Mutations in a minibinder against a surface-adhesin E family protein

Our target was a surface-adhesin E family protein from the Burkholderia cepacia complex.

Target sequence: MKKKKILLGIAFLLCANAHASDWKHLGNGPNNEMMWVDDSSIRFSGGHAKAWFLENYTSPKPVAATYPQKFVSSMKQLDLFDCDQGTLGIAQSIQTSYANGEGEVVLSSSLPPSAVQYEDVVPDSMGEAMLAYVCARRPSAPLKPKKSGAPAM

Starting binder sequence: MGKFKLSKEFVKELVEEVKEVGIEEILKRPKNARMSASSLLSMALDEMEEEGGYPEEDYEYLKEAYEKIKKKL

Predicted structure:
Amino acid sequence: MKKKKILLGIAFLLCANAHASDWKHLGNGPNNEMMWVDDSSIRFSGGHAKAWFLENYTSPKPVAATYPQKFVSSMKQLDLFDCDQGTLGIAQSIQTSYANGEGEVVLSSSLPPSAVQYEDVVPDSMGEAMLAYVCARRPSAPLKPKKSGAPAM
Amino acid sequence: MGKFKLSKEFVKELVEEVKEVGIEEILKRPKNARMSASSLLSMALDEMEEEGGYPEEDYEYLKEAYEKIKKKL
Repeated sequence: MKKKKILLGIAFLLCANAHASDWKHLGNGPNNEMMWVDDSSIRFSGGHAKAWFLENYTSPKPVAATYPQKFVSSMKQLDLFDCDQGTLGIAQSIQTSYANGEGEVVLSSSLPPSAVQYEDVVPDSMGEAMLAYVCARRPSAPLKPKKSGAPAM
Repeated sequence: MGKFKLSKEFVKELVEEVKEVGIEEILKRPKNARMSASSLLSMALDEMEEEGGYPEEDYEYLKEAYEKIKKKL
């Protein structure tokens, strides 16, 4: 928003589809970095879940071992959650030069789901908020569910 | 390391979501969902207590929800 402002009340993009992102501001880290969750990306399967998150840094971060020095202002990450164990892991990370996941992709990484290492959340951390937010939305067990996921314990 | 703080906008939306869904419906959810809901409500209550500026009714309602959910864990 600081680079360009779009006037609300002028012809806004009216195209909403099932794949459109739905970024919700979850909160801020201790250095005021903003964390967003894409509500439309949340998926449940068994006792597990996944969702995309976006972190906007308050100032550009230098990327080690780049010459000339490169900087990133945001990161998108795909997190996997074990709602039964209360753990999470990062499957994908995409760091970009501008806020909101925009600009040049400076760094990216991807792991197959089987290689993701799940870890306990730290109390009062971003991870605790992410896990709590996503896993609280796990649907009630329907009368005749498909085997897309296990109901909660 | 510092503390993650839920946004004021998120906490306000959470209050409305819990009112709309209802505590009784949340109590029907799977145990891990109820545990996560309890954690999320605890974080929201902490934020409301630290920052203020929320209607007392909303705080008391979230606290009621938290206590009922925690009791059933």

Every structure and binding effect here was computed rather than measured, and could be mistaken.

We begin with S36A, under which binding to the target was predicted to improve. Ser36, in the binder's third helix, lay against the target's Ala132, Cys135 and Ala136, and alanine kept the same neighbours. The serine had made no hydrogen bond to this nonpolar patch, so a plain methyl group probably suited it better. This design became the baseline.

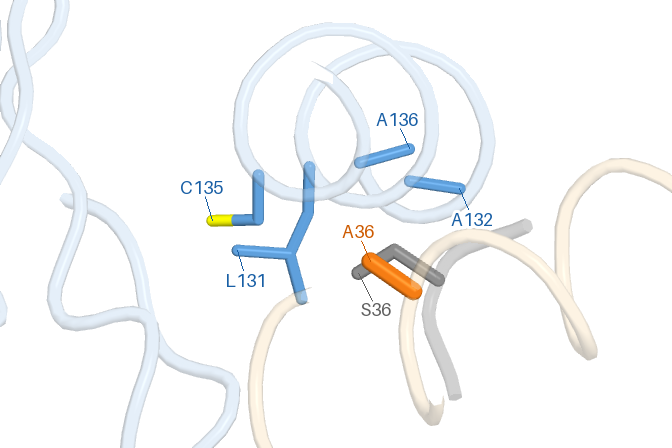
S36A beside target Leu131, Ala132, Cys135 and Ala136, with the old side chain gray, the new one orange and the target's residues blue. The close-ups each come from a single predicted structure, whose polar contacts are dashed; the discussion ignores those that don't recur across predictions.

With A33V, the binder was expected to bind equally well. One helical turn from position 36, Ala33 only grazed the target's Cys135, Ala136 and Arg138. Valine settled more firmly against the latter two, while the binder's Arg29 moved its hydrogen bond from the backbone of target Ala136 to that of Arg138. The baseline stayed as it was.

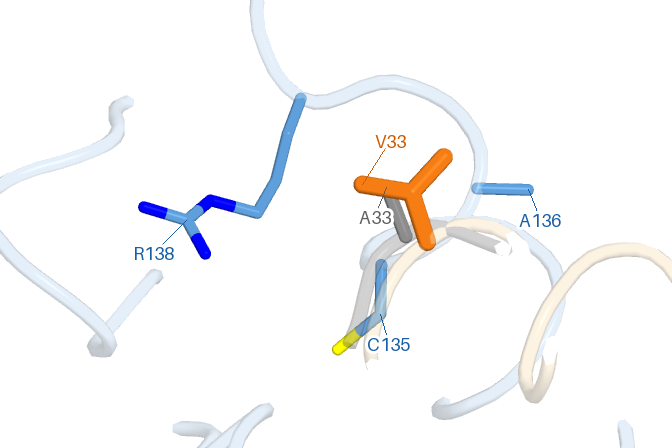
A33V with target Cys135, Ala136 and Arg138.

After M1I+S7L, the modelled binder likely bound as before. In its opening loop, Met1 had touched target Val122, whereas isoleucine found no lasting partner. Leu7 gave up serine's hydrogen bond to the backbone of target His25, but still leaned on that residue and kept the backbone pairing with target Leu26. Neither mutation was retained.

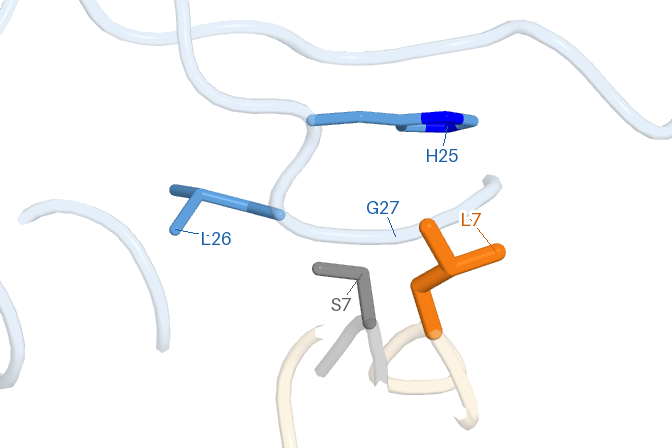
S7L with target His25, Leu26 and Gly27.

Computed scoring of L40I placed it below the baseline. Leu40, in the third helix, reached both Ala132 and Tyr133 of the target, while isoleucine reached only Ala132. The two side chains are similarly hydrophobic, so shape was the likely cause, since isoleucine branches closer to the backbone. Leucine stayed.

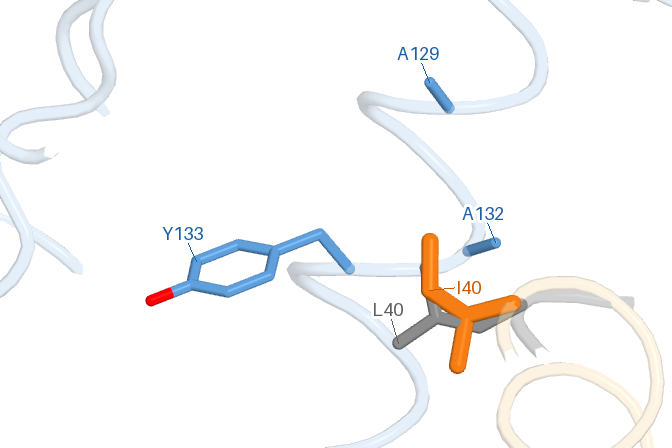
L40I with target Ala129, Ala132 and Tyr133.

Under A33Y, the predicted affinity did not move appreciably. Tyrosine rested on target Ala136 and stretched to target Met153, hydrogen bonding to its backbone. The binder shifted, and its Arg29 lost the bond to target Ala136. Gains and losses may have cancelled, and the mutation was set aside.

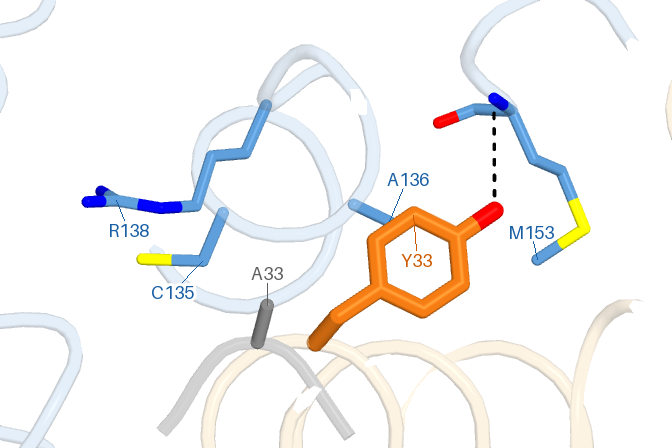
A33Y with target Cys135, Ala136, Arg138 and Met153.

In the next trial, K3R, predicted binding was preserved. Lysine and arginine both skimmed the target's Asn28, Gly29, Pro30 and Asp124 from the opening loop. One long, positive side chain apparently served as well as another, and Lys3 remained.

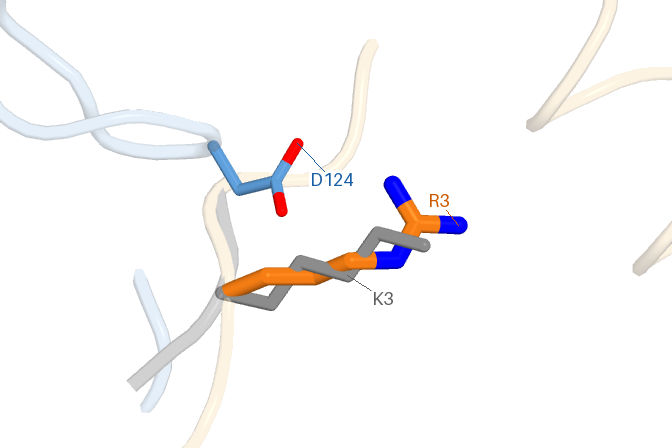
K3R with target Asp124.

With F4S+M43Y, the binder was expected to bind far worse. Phe4 had nestled among target Leu26 through Gly29, Met35, Ser125, Met126 and Ala129, its backbone bonded to that of Asp124. Serine kept only Ser125 and Met126, hydrogen bonding to the latter's backbone. In the third helix, Tyr43 held target Ala129 but lost methionine's contact with Glu128, and the binder changed position. Losing the well-enclosed phenyl ring seemed the likeliest cause, though neither mutation was tried alone. Both were dropped.

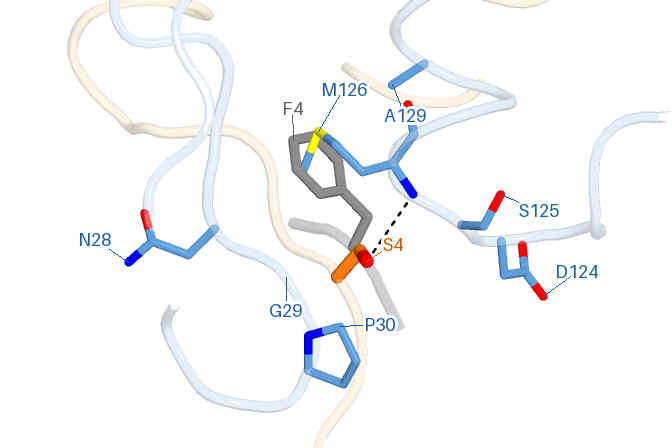
F4S with target Asn28, Gly29, Asp124, Ser125, Met126 and Ala129.

After F10M+N32S, the binder likely bound tighter, according to the prediction. Met10, in the first helix, covered target Leu26 and Tyr133 as phenylalanine had. Ser32, in the third, kept asparagine's contact with target Cys83 and its hydrogen bond to Arg138, but lost the packing against Arg138 and the bond to Asp84. Elsewhere, binder Glu13 gained a salt bridge to target Lys24, and binder Asp46 no longer sat near the similarly charged target Asp124. Both changes had also accompanied M1I+S7L without benefit, so the contacts left the gain unexplained. The pair entered the baseline together, joining S36A.

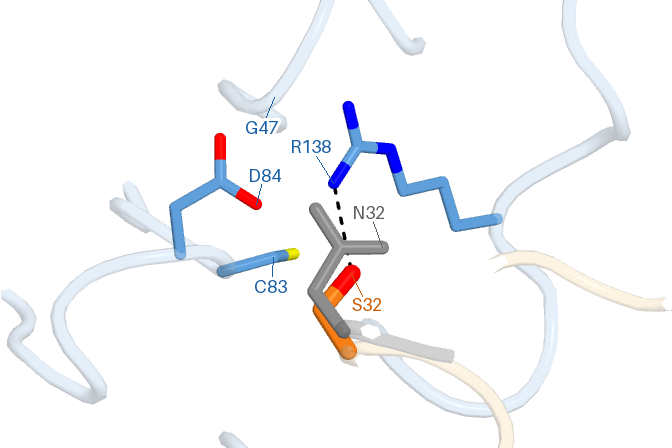
N32S with target Cys83, Asp84 and Arg138.

Computed scoring put A36L far below this new baseline. Leucine kept alanine's contacts with target Ala132 and Cys135 but traded Ala136 for Leu131. Nearby, binder Arg29 lost its bond to target Ala136, and binder Pro30 came away from target Arg138. Taken with S36A, this suggested a snug site that favored a nonpolar group only if it was small. Ala36 stayed.

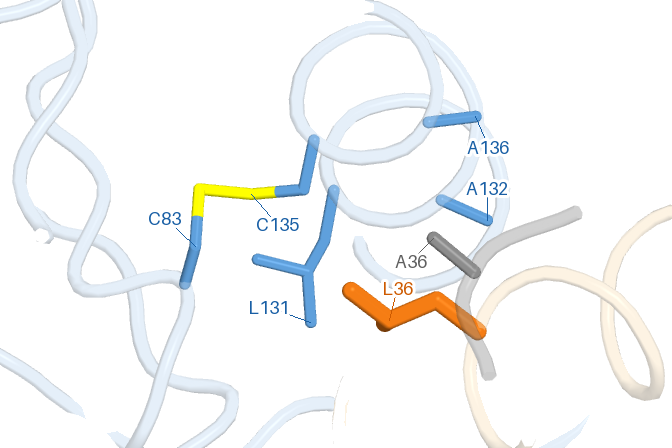
A36L with target Leu131, Ala132, Cys135 and Ala136.

Under E9Y+A37Y, the modelled affinity held roughly steady. Glu9, in the first helix, had brushed target His25, whereas Tyr9 lay against target Lys24, which lost its salt bridge to binder Glu13. In the third helix, Tyr37 turned a faint contact with target Ala136 into a fuller one. Neither was carried forward.

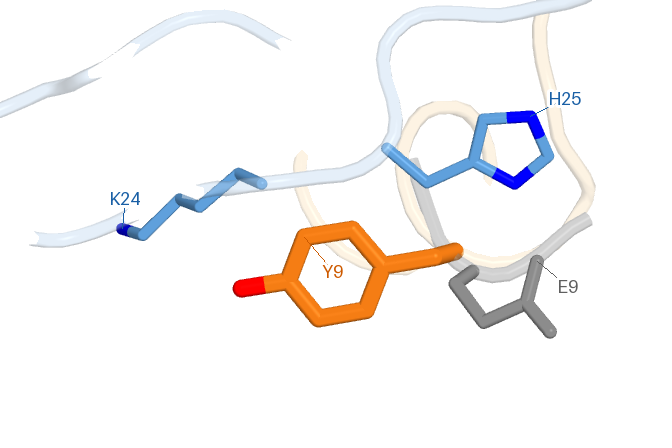
E9Y with target Lys24 and His25.

Binding under S32W+A33W was predicted to be impaired. Trp32 pressed against target Cys83 and Arg138 but lacked serine's hydrogen bond to the arginine. Trp33 reached beyond target Ala136 to Ala152 and Met153, and the binder shifted. Since position 33 had tolerated tyrosine, the trouble may have been the lost bond or two bulky rings side by side. The pair was discarded.

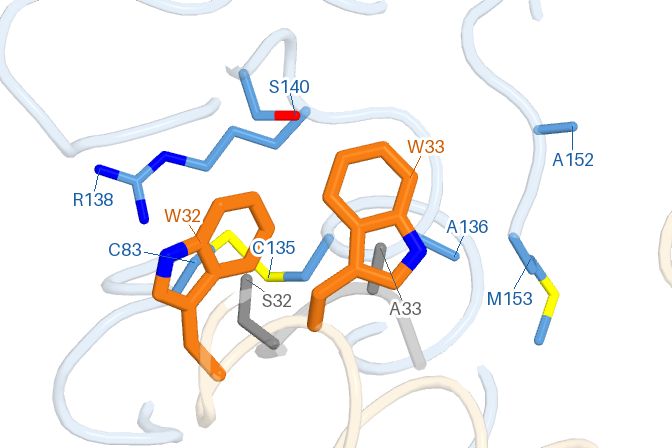
S32W+A33W with target Cys83, Ala136, Arg138, Ala152 and Met153.

With L6Y+M43W, the binder was expected to bind worse. Tyr6, in the opening loop, kept leucine's contact with target Leu26 and added Ala129, hydrogen bonding to its backbone. Trp43 touched target Glu128 and Ala129, as methionine had. However, binder Phe4 lost target Ser125, and binder Leu40 lost target Ala132. Two larger rings converging on one spot may have crowded these neighbours, and the baseline stood.

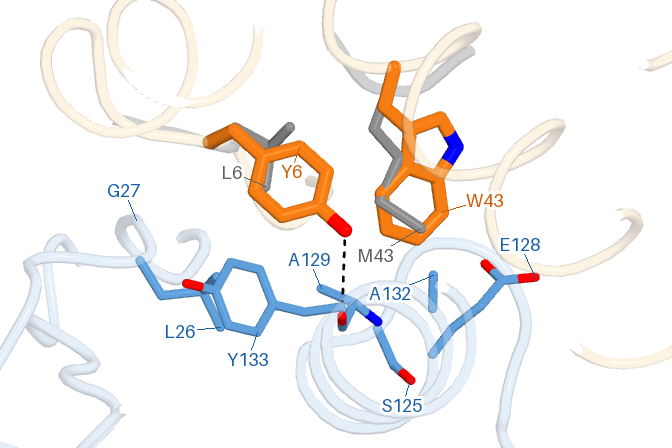
L6Y+M43W with target Leu26, Ser125, Glu128, Ala129 and Ala132.

After S32T, the prediction was that the binder likely bound as before. Threonine reproduced serine's contact with target Cys83 and its hydrogen bond to Arg138. Keeping the hydroxyl seemed sufficient, with nothing evident gained from the added methyl group, so Ser32 remained.

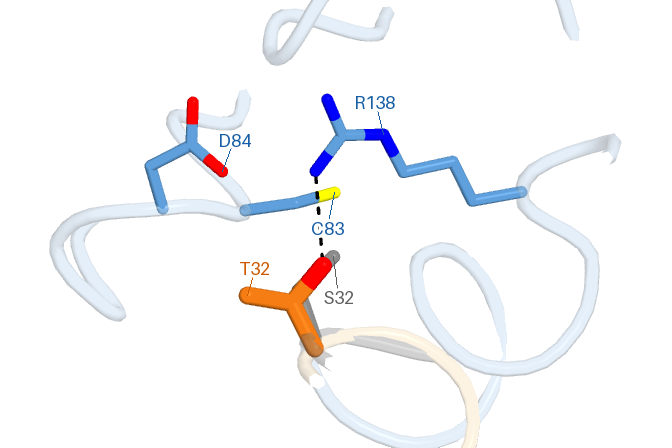
S32T with target Cys83, Asp84 and Arg138.

In the computed ranking, L6F+A33S fell below the baseline. Phe6 added target Ala129 to the existing Leu26 contact, while the more polar Ser33 only skimmed target Ala136, where alanine had rested. Both trials with a ring at position 6 had now fared worse, hinting that leucine fitted better, but each included another mutation that could have been responsible. Neither change was kept.

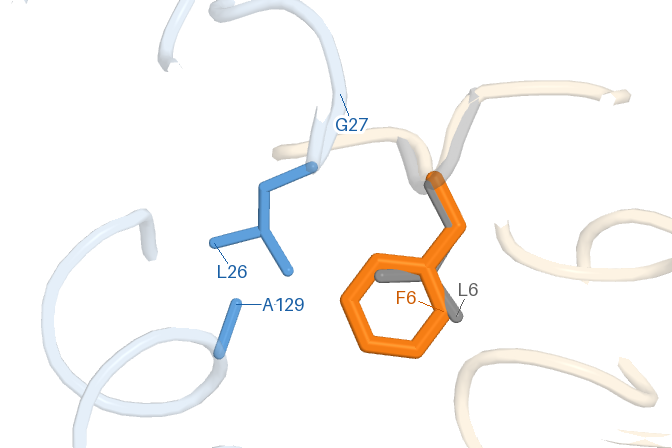
L6F with target Leu26, Gly27 and Ala129.

Under S7Q, the predicted affinity was essentially unmoved. Like leucine earlier, glutamine lost the hydrogen bond to target His25 while still touching it, and preserved the backbone pairing with target Leu26. The main chain probably mattered more than the side chain here. The baseline kept Ser7.

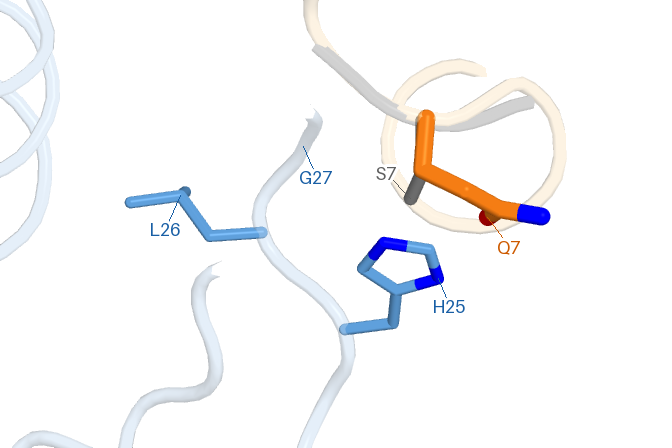
S7Q with target His25, Leu26 and Gly27.

Modelled binding under G2V+L14M was preserved. Val2, like glycine, hardly met the target's Pro30. In the first helix, Leu14 had grazed target Arg137, and methionine made no consistent contact. Both positions appeared peripheral, and the mutations were left behind.

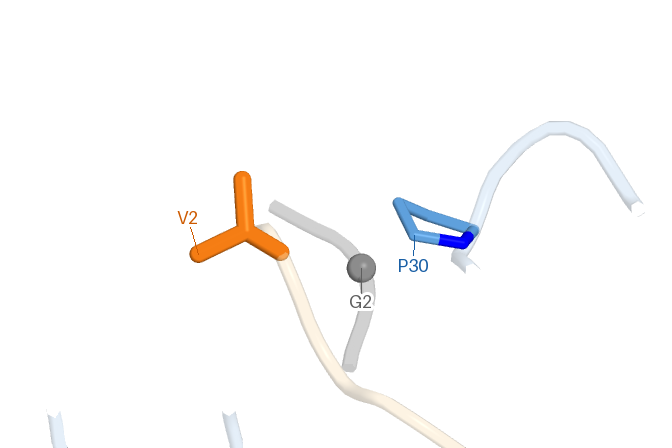
G2V with the target's Pro30.

With A37L, the binder was expected to bind about equally well. Leucine sat more fully on target Ala136 than alanine had, but the binder's Leu6, Arg29 and Met43 lost their respective contacts with target Leu26, Ala136 and Glu128. As with tyrosine, extra bulk here brought no evident reward, and Ala37 stayed.

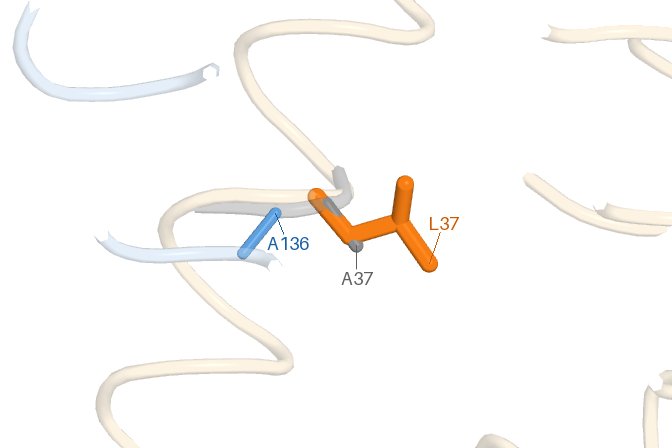
A37L with target Ala136.

After E17W+P30Y, the modelled binder likely bound much as before. In the first helix, Trp17 replaced glutamate's salt bridge to target Arg137 with packing against Ala136 and Arg137. In the loop before the third helix, Tyr30 kept proline's contacts with target Arg138 and Ser140 and exchanged Pro139 for Ala141. Aromatic surface may have made up for the lost charge pair, but the mutations were not adopted.

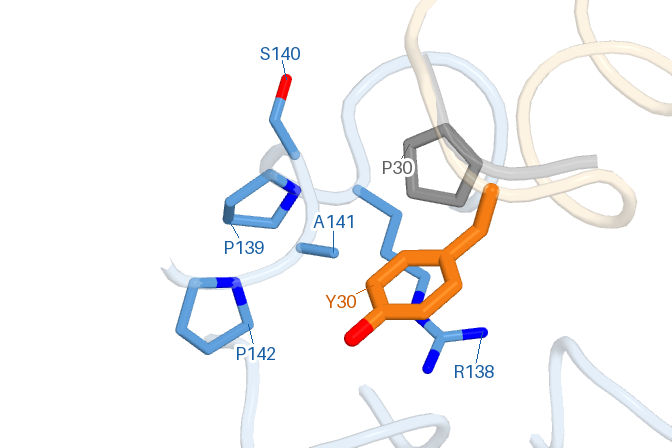
P30Y with target Arg138, Pro139, Ser140 and Ala141.

The best design overall therefore carried F10M+N32S+S36A. It was predicted to bind far better than the starting binder, and its interface was modelled with confidence.

Final binder sequence: MGKFKLSKEMVKELVEEVKEVGIEEILKRPKSARMAASSLLSMALDEMEEEGGYPEEDYEYLKEAYEKIKKKL

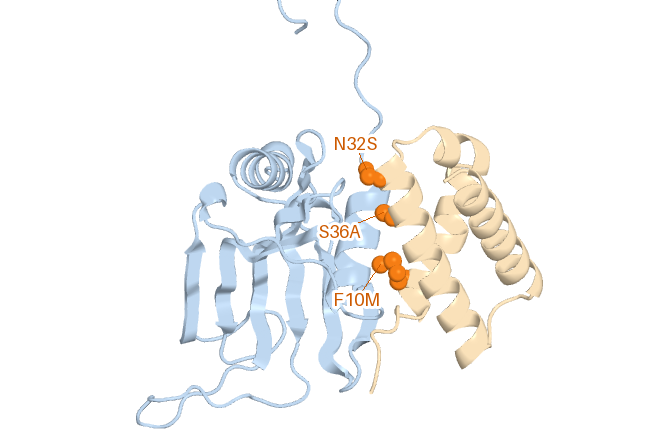
The whole final complex, with the target pale blue, the binder pale orange and the side chains of F10M+N32S+S36A as orange spheres.

So what did this target want from a binder? The predictions favored a close, nonpolar fit along the target helix running from Met126 to Arg137. The clearest lessons came from single mutations in the binder: alanine beat serine and, by a wide margin, leucine at position 36, while leucine beat isoleucine at position 40. Beside that patch, the favored designs had a small polar residue, serine or threonine, at binder position 32, hydrogen bonded to target Arg138.

At the other end of the interface, the favored designs kept binder Phe4 tucked between the target's strands and helix, with the backbone of binder residues 5 and 7 paired to target Asn28 and Leu26. The binder's Leu6, Met10 and Met43 supplied flexible hydrophobic contacts around it, although the evidence for those three and for Phe4 came only from paired mutations.

The predictions argued against bulk at binder position 36 and, less certainly, against shrinking Phe4, placing rings at positions 6 or 43, or putting tryptophans at both 32 and 33. Binder positions 3, 7 and 37 tolerated the changes tried without gain. Larger side chains often touched more of this target, but the predictions favored keeping the closely fitted positions compact.